User: The target is Immunity protein 53 from Bacillota, possibly just one domain of it: MSLVKWLAGWYKKNCNDNCEHCYGVKITTVDNPGWSIKIDLTGTGFEQKTFETVYLDRSDNNWIRCLVNDNIFKGFGGPENLEEILEIFKEWVTDLSKKEEFKSPCSKYEF

The starting binder is a nanobody, numbered sequentially along its chain: QVQLVESGGRLVQTGGSLRLSCAASGDTNRIYAVGWFRQAPGKEREFVAAIPWSLDSTYYADSVAGRFTISRDNAKNTVALQMNSLKPEDTAIYYCAAVSYGSSTGKYDYWGQGTQVTVSS

Advisor: Every structure and binding outcome here rests on computed models of the interface, not on measurement.

User: The first step puts methionine in place of the binder's Arg30 (CDR1), which forms a salt bridge with target Glu52, and arginine in place of Tyr108 (CDR3), which lies against target Leu56 and Arg58 and hydrogen-bonds to the latter. Worth it?

Advisor: Probably not; binding is predicted to fall sharply, and no reliable complex emerges. Methionine cannot form the salt bridge, and the new arginine may repel target Arg58. Either could be responsible.

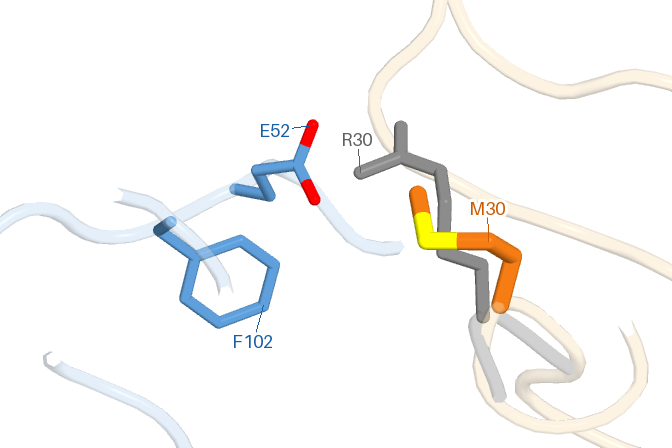
Methionine in place of binder Arg30 with target Glu52 and Phe102, the old side chain gray, the new orange and target residues blue. Each close-up shows one of several predicted models, with close polar atoms joined by dashes; the text follows the consensus of the predictions, so the two can differ.

User: Would you expect leucine in place of Tyr101 and proline in place of Thr105, both in CDR3, to loosen the binder's hold? The tyrosine rests on target Glu52 and Val54, and the threonine grazes target Tyr55.

Advisor: Yes, the predicted hold loosens greatly. The binder docks differently: Leu101 meets target Phe76 and makes a backbone hydrogen bond with target Arg65, while Pro105 lies against target Asp57 and Trp63. Losing the ring or stiffening the loop may undo the original fit.

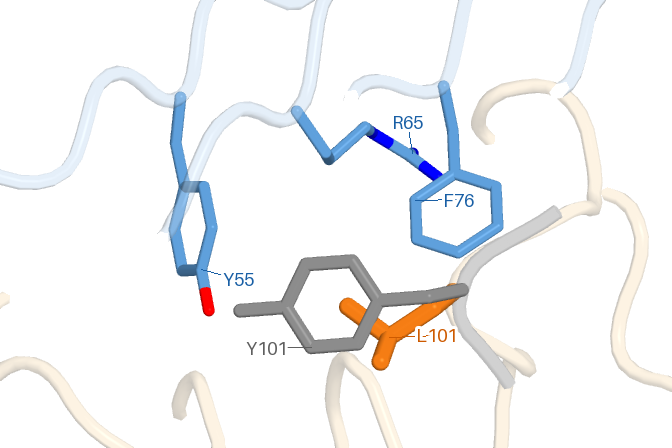
Leucine in place of binder Tyr101, with target Tyr55, Arg65 and Phe76.

User: The binder's Tyr59, in CDR2, contacts target Asn62 and Glu84 and hydrogen-bonds to that glutamate. Is phenylalanine in its place expected to be affinity-enhancing or affinity-reducing?

Advisor: Expected to be enhancing, and this becomes the running best. The hydrogen bond goes, but the ring now touches target Arg58 and Glu80 as well as Asn62 and Glu84. It seems to settle better without the hydroxyl.

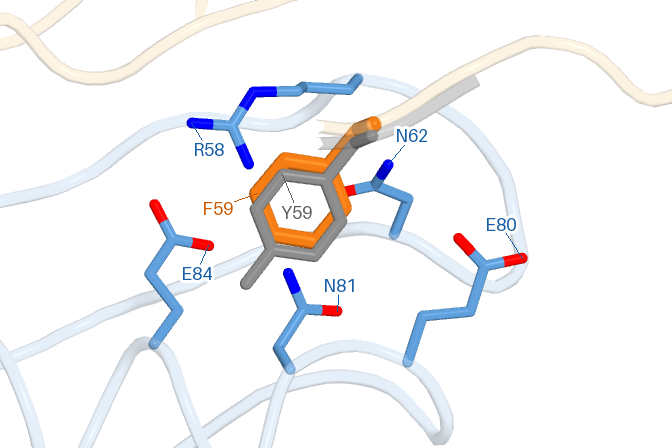
Phenylalanine in place of binder Tyr59, with target Arg58, Asn62, Glu80, Asn81 and Glu84.

User: Would glutamate in place of the binder's Ser104, a CDR3 residue that only brushes target Tyr55, be likely to compromise the hold?

Advisor: Unlikely; the predicted hold stays about the same. Glutamate also just brushes that tyrosine, so its charge probably faces solvent. The running best keeps serine.

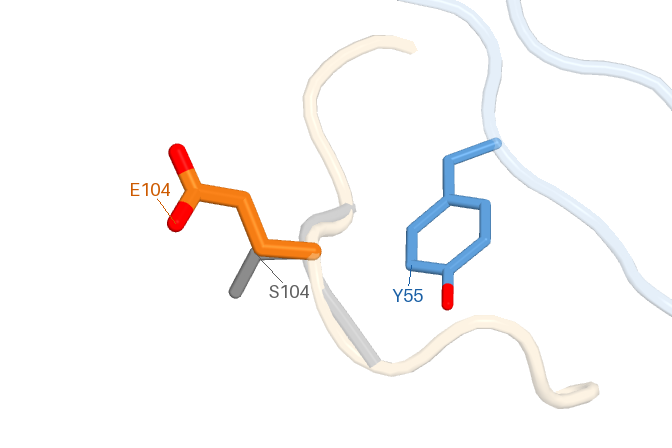
Glutamate in place of binder Ser104, with target Tyr55.

User: I'm thinking about arginine in place of the binder's Tyr32 (CDR1) and tyrosine in place of Ala50 (CDR2). Tyr32 sits on target Val54 and Ile88 and hydrogen-bonds to target Glu84; Ala50 touches target Arg58. Worth it?

Advisor: Probably not; predicted binding drops steeply, with no dependable placement of the binder. Arginine may suit that hydrophobic patch poorly, or a ring at 50 may crowd target Arg58. This step cannot separate the two.

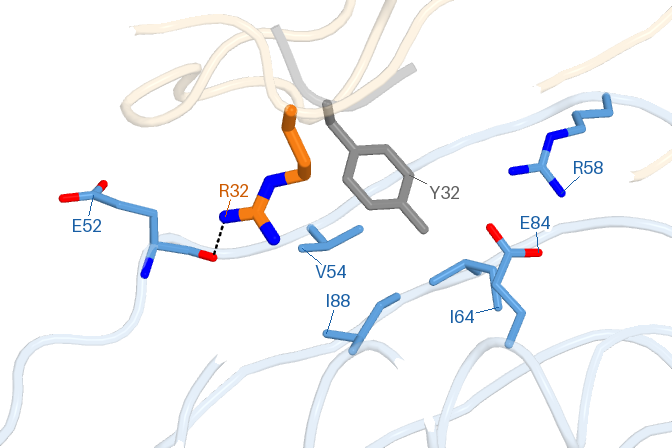
Arginine in place of binder Tyr32, with target Glu52, Val54, Arg58, Ile64, Glu84 and Ile88.

User: Would you expect valine in place of the binder's Tyr108, which touches target Leu56 and hydrogen-bonds to target Arg58, to loosen the hold?

Advisor: Yes, it is predicted to loosen badly, and the docking becomes uncertain. Valine has neither the reach nor the hydroxyl of tyrosine. Since this change stands alone, it shows that the position matters in the models.

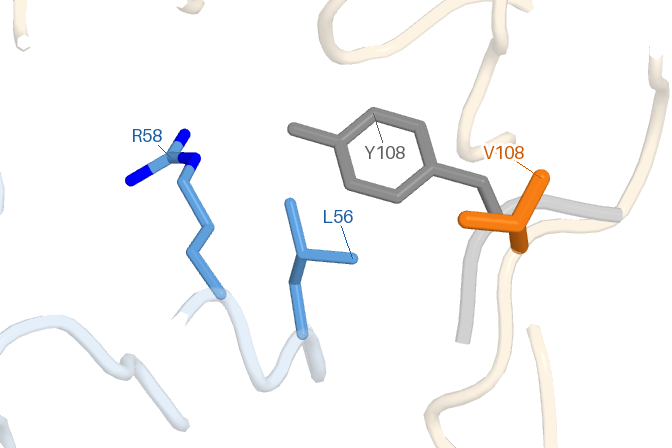
Valine in place of binder Tyr108, with target Leu56 and Arg58.

User: Take arginine in place of the binder's Ala33 (CDR1), which just skims target Leu56 and Arg58, plus threonine in place of Tyr101, which lies on target Glu52 and Val54. Is that expected to enhance or reduce affinity?

Advisor: Expected to reduce it greatly. No convincing complex forms. Plausibly the arginine brings a positive charge too close to target Arg58, or threonine covers too little of the surface the ring occupied.

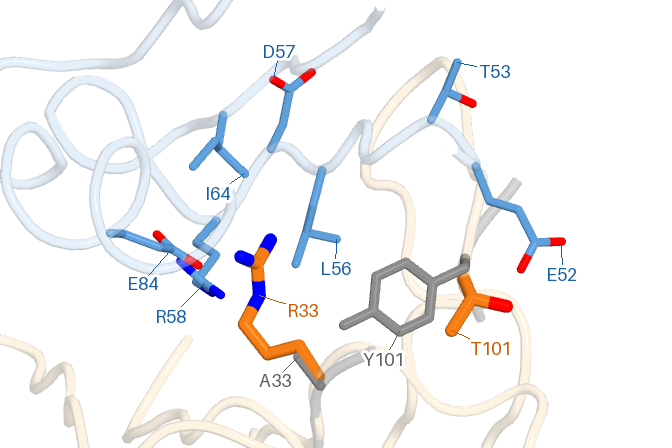
Arginine in place of binder Ala33 and threonine in place of Tyr101, with target Glu52, Thr53, Leu56, Asp57, Arg58, Ile64 and Glu84.

User: The binder's Gly102, in CDR3, forms a backbone-to-backbone hydrogen bond with target Thr53. Would isoleucine in its place be likely to compromise the hold?

Advisor: Yes, severely, the prediction says. Ile102 keeps no stable contact with the target. Binder Tyr32 gains target Leu56 and binder Leu55 gains target Ile88, but these do not compensate. A side chain here may obstruct the backbone pairing.

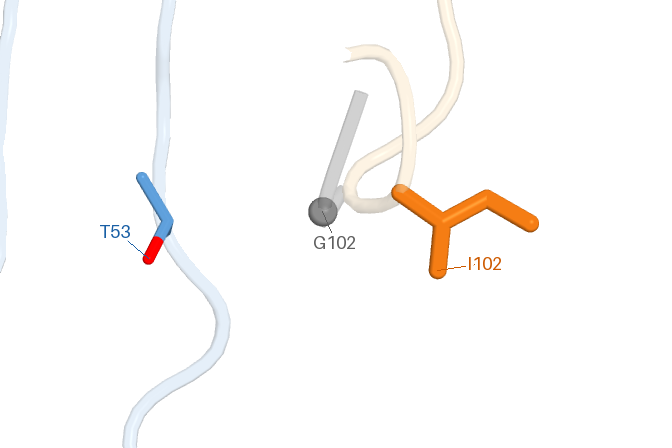
Isoleucine in place of binder Gly102, with target Thr53.

User: How about phenylalanine in place of the binder's Val99, the CDR3 residue against target Leu56? Worth it?

Advisor: Probably not; a large fall in binding is predicted, and the binder finds no trustworthy position. Both residues are hydrophobic, so the ring's size or shape is the likelier problem.

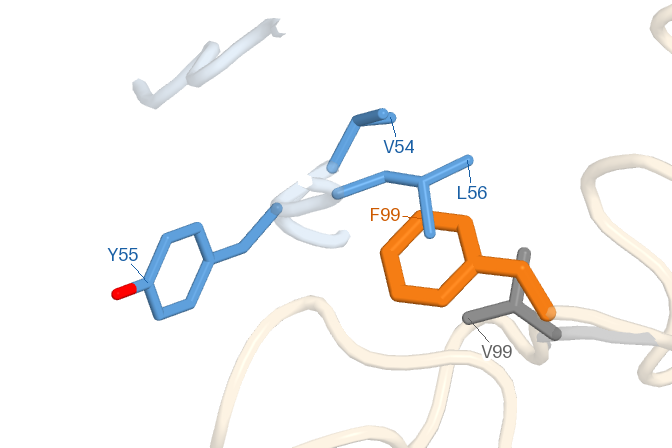
Phenylalanine in place of binder Val99, with target Val54, Tyr55 and Leu56.

User: Would you expect serine in place of the binder's Gly102, the backbone partner of target Thr53, to loosen the hold?

Advisor: Yes, the modelled hold loosens greatly. Like isoleucine, serine loses the hydrogen bond and has no lasting target contact. With even a small side chain costly, the loop probably needs glycine's close approach or unusual backbone angles.

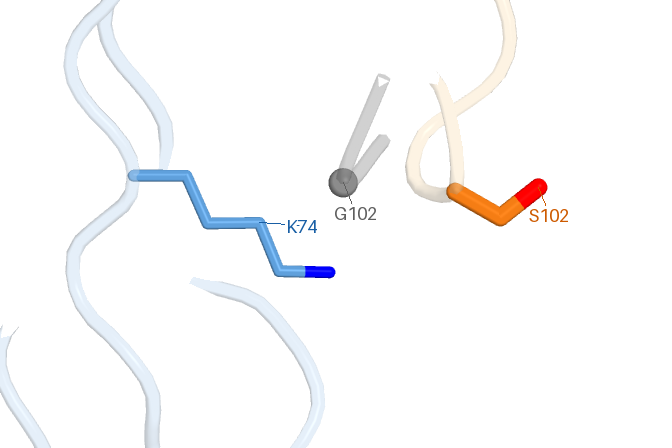
Serine in place of binder Gly102, with target Lys74.

User: The binder's Phe59 nestles among target Arg58, Asn62, Glu80 and Glu84. Is leucine in its place expected to be affinity-enhancing or affinity-reducing?

Advisor: Expected to be strongly reducing, with no well-defined complex. Tyrosine and phenylalanine both support docking, which suggests that this spot needs a flat aromatic ring and that hydrophobicity alone is insufficient.

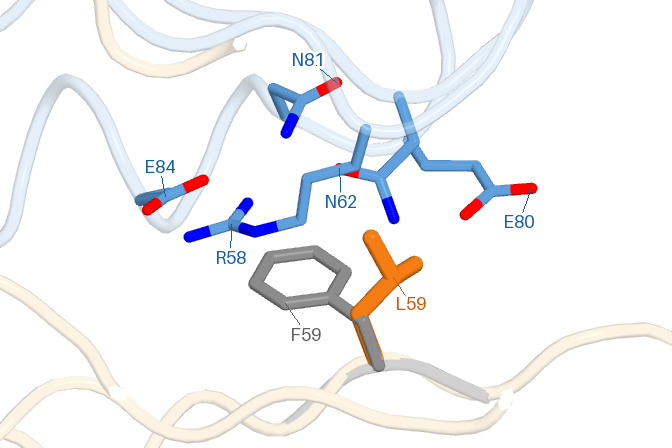
Leucine in place of binder Phe59, with target Arg58, Asn62, Glu80, Asn81 and Glu84.

User: This step combines tyrosine in place of the binder's Ser57 (CDR2), which makes backbone and side-chain hydrogen bonds to target Glu87, with phenylalanine in place of Val99, which touches target Leu56. Would that likely compromise the hold?

Advisor: Yes, heavily, by prediction. Tyr57 lies on target Glu83 and Glu87, Phe99 spans target Val54, Tyr55 and Leu56, and binder Tyr32 gains target Leu56 and Ile64. However, the hydrogen bonds from binder positions 56 and 57 to Glu87 vanish, and the extra packing apparently cannot replace them. Phe99 is already costly alone, so the tyrosine's share is unclear.

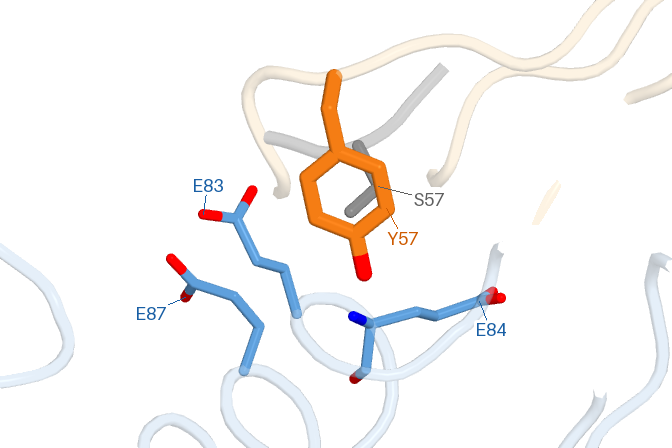
Tyrosine in place of binder Ser57, with target Glu83, Glu84 and Glu87.

User: I'm considering tryptophan in place of the binder's Ala33, which hardly reaches target Leu56 and Arg58. Worth it?

Advisor: Probably not; binding is predicted to fall a long way. Trp33 reaches target Val54, Leu56 and Ile88, but the binder shifts. Its Arg30 loses the salt bridge to target Glu52, and its Tyr32 leaves target Glu84 and Ile88 for Glu52. Binder Ser57 gains a backbone hydrogen bond with target Glu91. The bulky ring seems to displace its neighbors.

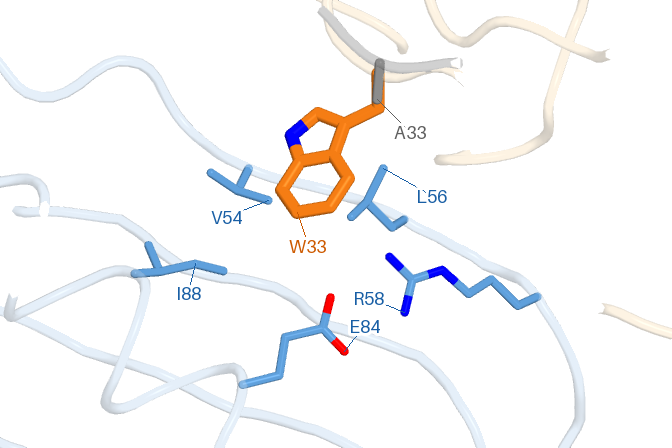
Tryptophan in place of binder Ala33, with target Val54, Leu56, Arg58, Glu84 and Ile88.

User: Would you expect arginines in place of the binder's Ser54 (CDR2) and Gly106 (CDR3) to loosen the hold? The serine lightly touches target Glu91, and the glycine pairs backbones with target Asp57.

Advisor: No, the predicted hold tightens, and both changes join the running best. Arg54 lies against target Glu91 and forms salt bridges with it and target Asp95. Arg106 keeps the backbone bond and adds packing and a salt bridge with Asp57, while binder Tyr32 gains target Leu56. Positive charge plausibly suits these acidic edges, though neither arginine can be credited alone.

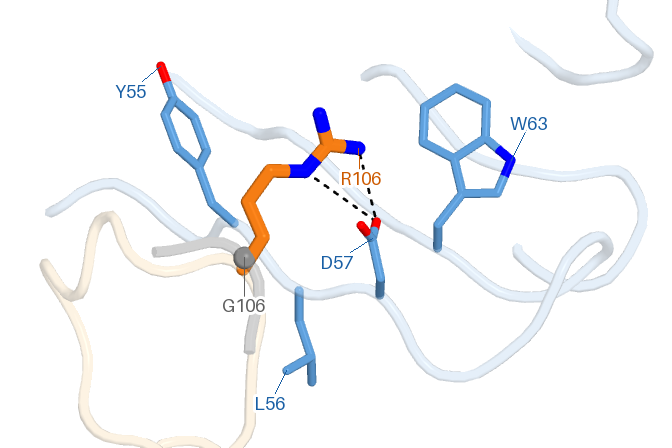
Arginine in place of binder Gly106, with target Tyr55, Leu56, Asp57 and Trp63.

User: Next is arginine in place of the binder's Phe59, which contacts target Arg58, Asn62, Glu80 and Glu84, with phenylalanine in place of Tyr108, which lies on target Leu56 and Arg58 and hydrogen-bonds to the latter. Expected to enhance or reduce affinity?

Advisor: Expected to reduce it sharply, leaving no credible docking. One change removes a ring and puts positive charge near target Arg58; the other removes a hydroxyl that bonds to it. Either or both may matter.

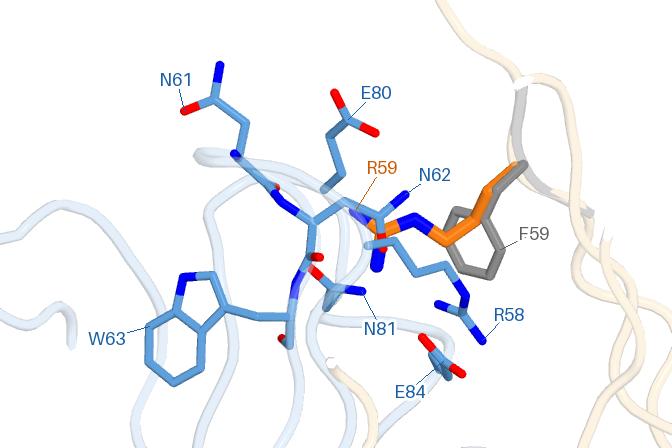
Arginine in place of binder Phe59, with target Arg58, Asn61, Asn62, Trp63, Glu80, Asn81 and Glu84.

User: Would aspartate in place of the binder's Ala33 and glutamate in place of its Asp56 (CDR2) likely compromise the hold? The alanine grazes target Arg58. Asp56 makes a backbone hydrogen bond to target Glu87, with their negative charges close together.

Advisor: Unlikely; the hold is predicted to tighten, making this the running best. Asp33 touches target Leu56 and forms a salt bridge with Arg58. Glu56 keeps the backbone bond without the close like charges. Binder Arg106 gains target Tyr55, while binder Tyr32 loses Leu56. A new attraction and an eased repulsion could each contribute.

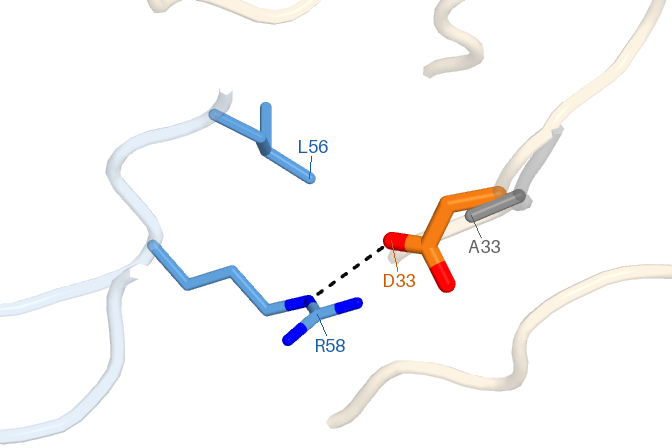
Aspartate in place of binder Ala33, with target Leu56 and Arg58.

User: What about tyrosine in place of the binder's Arg54, now salt-bridged to target Glu91, and glycine in place of Arg106, which lies on target Tyr55 and Asp57 and keeps its backbone bond to Asp57? Worth it?

Advisor: Not for binding; little change is expected, so the arginines stay. Tyr54 still rests on Glu91 and Gly106 retains the backbone bond. Binder Tyr32 regains target Leu56, while binder Asp33 comes near the like-charged target Glu84. Packing at 54 and backbone pairing at 106 may matter more than the charges.

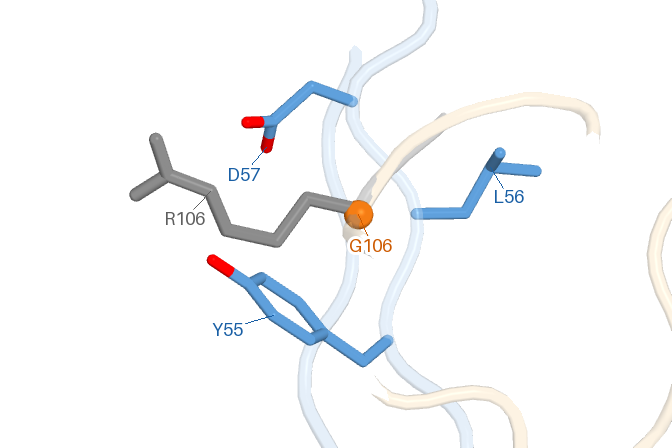
Glycine in place of binder Arg106, with target Tyr55, Leu56 and Asp57.

User: Would you expect arginine in place of the binder's Tyr32 and tyrosine in place of its Leu55 (CDR2) to loosen the hold? Tyr32 contacts target Val54 and Ile88 and hydrogen-bonds to target Glu84; Leu55 touches target Glu87 and Ile88.

Advisor: Yes, it is predicted to loosen, and neither change is kept. Arg32 touches target Val54 and Leu56 but sits near the positive Arg58. Binder Tyr55 lies on target Glu84, Glu87 and Ile88 and hydrogen-bonds to Glu84, and binder Phe47 gains target Ser59. However, binder Glu56 and Ser57 lose their bonds to Glu87, binder Asp33 nears Glu84, and binder Arg106 nears target Arg65. Lost hydrogen bonds and added repulsion probably outweigh the gains.

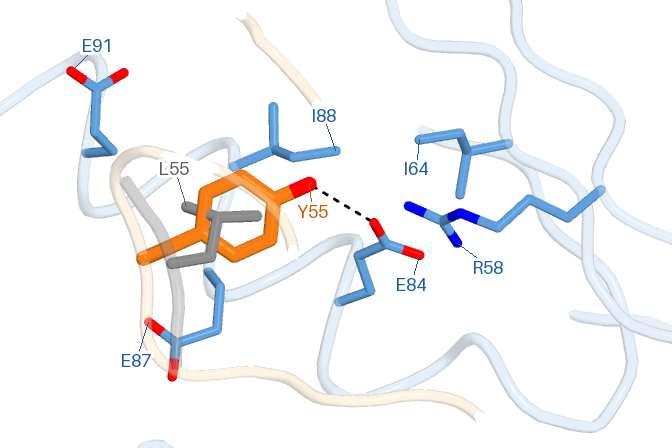
Tyrosine in place of binder Leu55, with target Arg58, Ile64, Glu84, Glu87, Ile88 and Glu91.

User: Which design is best overall?

Advisor: The one carrying Asp33, Arg54, Glu56, Phe59 and Arg106. It has a confidently modelled interface and is predicted to bind far better than the start: QVQLVESGGRLVQTGGSLRLSCAASGDTNRIYDVGWFRQAPGKEREFVAAIPWRLESTFYADSVAGRFTISRDNAKNTVALQMNSLKPEDTAIYYCAAVSYGSSTRKYDYWGQGTQVTVSS

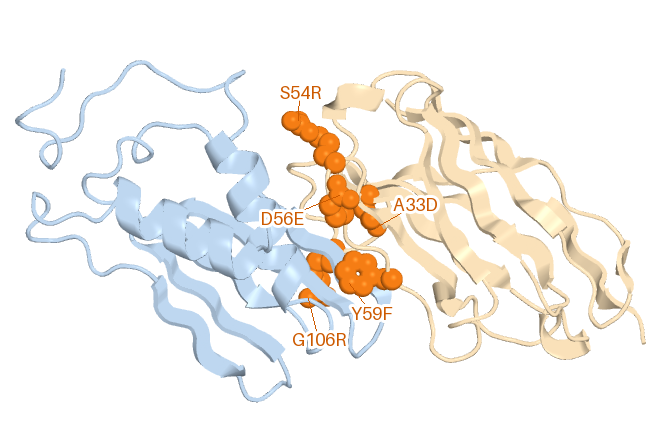
The whole final complex, with the target pale blue, the binder pale orange and side chains that differ from the start as orange spheres.

User: What does this target want from a binder?

Advisor: The predictions favor a binder that covers the target's stretch from Glu52 to Arg58 and its helix bearing Glu84, Glu87, Ile88 and Glu91.

Around target Leu56 and Arg58, they favor binder phenylalanine at 59, tyrosine at 108 and compact valine at 99, with glycine at 102 for backbone pairing with target Thr53. These have the clearest support, from single changes. Paired changes suggest a short acid at binder 33 facing Arg58, and glutamate at 56 to ease repulsion from Glu87.

Less directly, they favor keeping the binder's Arg30 by target Glu52, Tyr32 and Tyr101 on target Val54, a small Ala50, Leu55 against the helix, and Ser57 bonded to Glu87. The binder's edges look more forgiving: 104 accepts glutamate, and the arginines at 54 and 106 can together give way to tyrosine and glycine.

The models argue against bulky rings at binder 33 or 99, a side chain at 102, positive charge near target Arg58, and extra packing that costs the hydrogen bonds to target Glu87.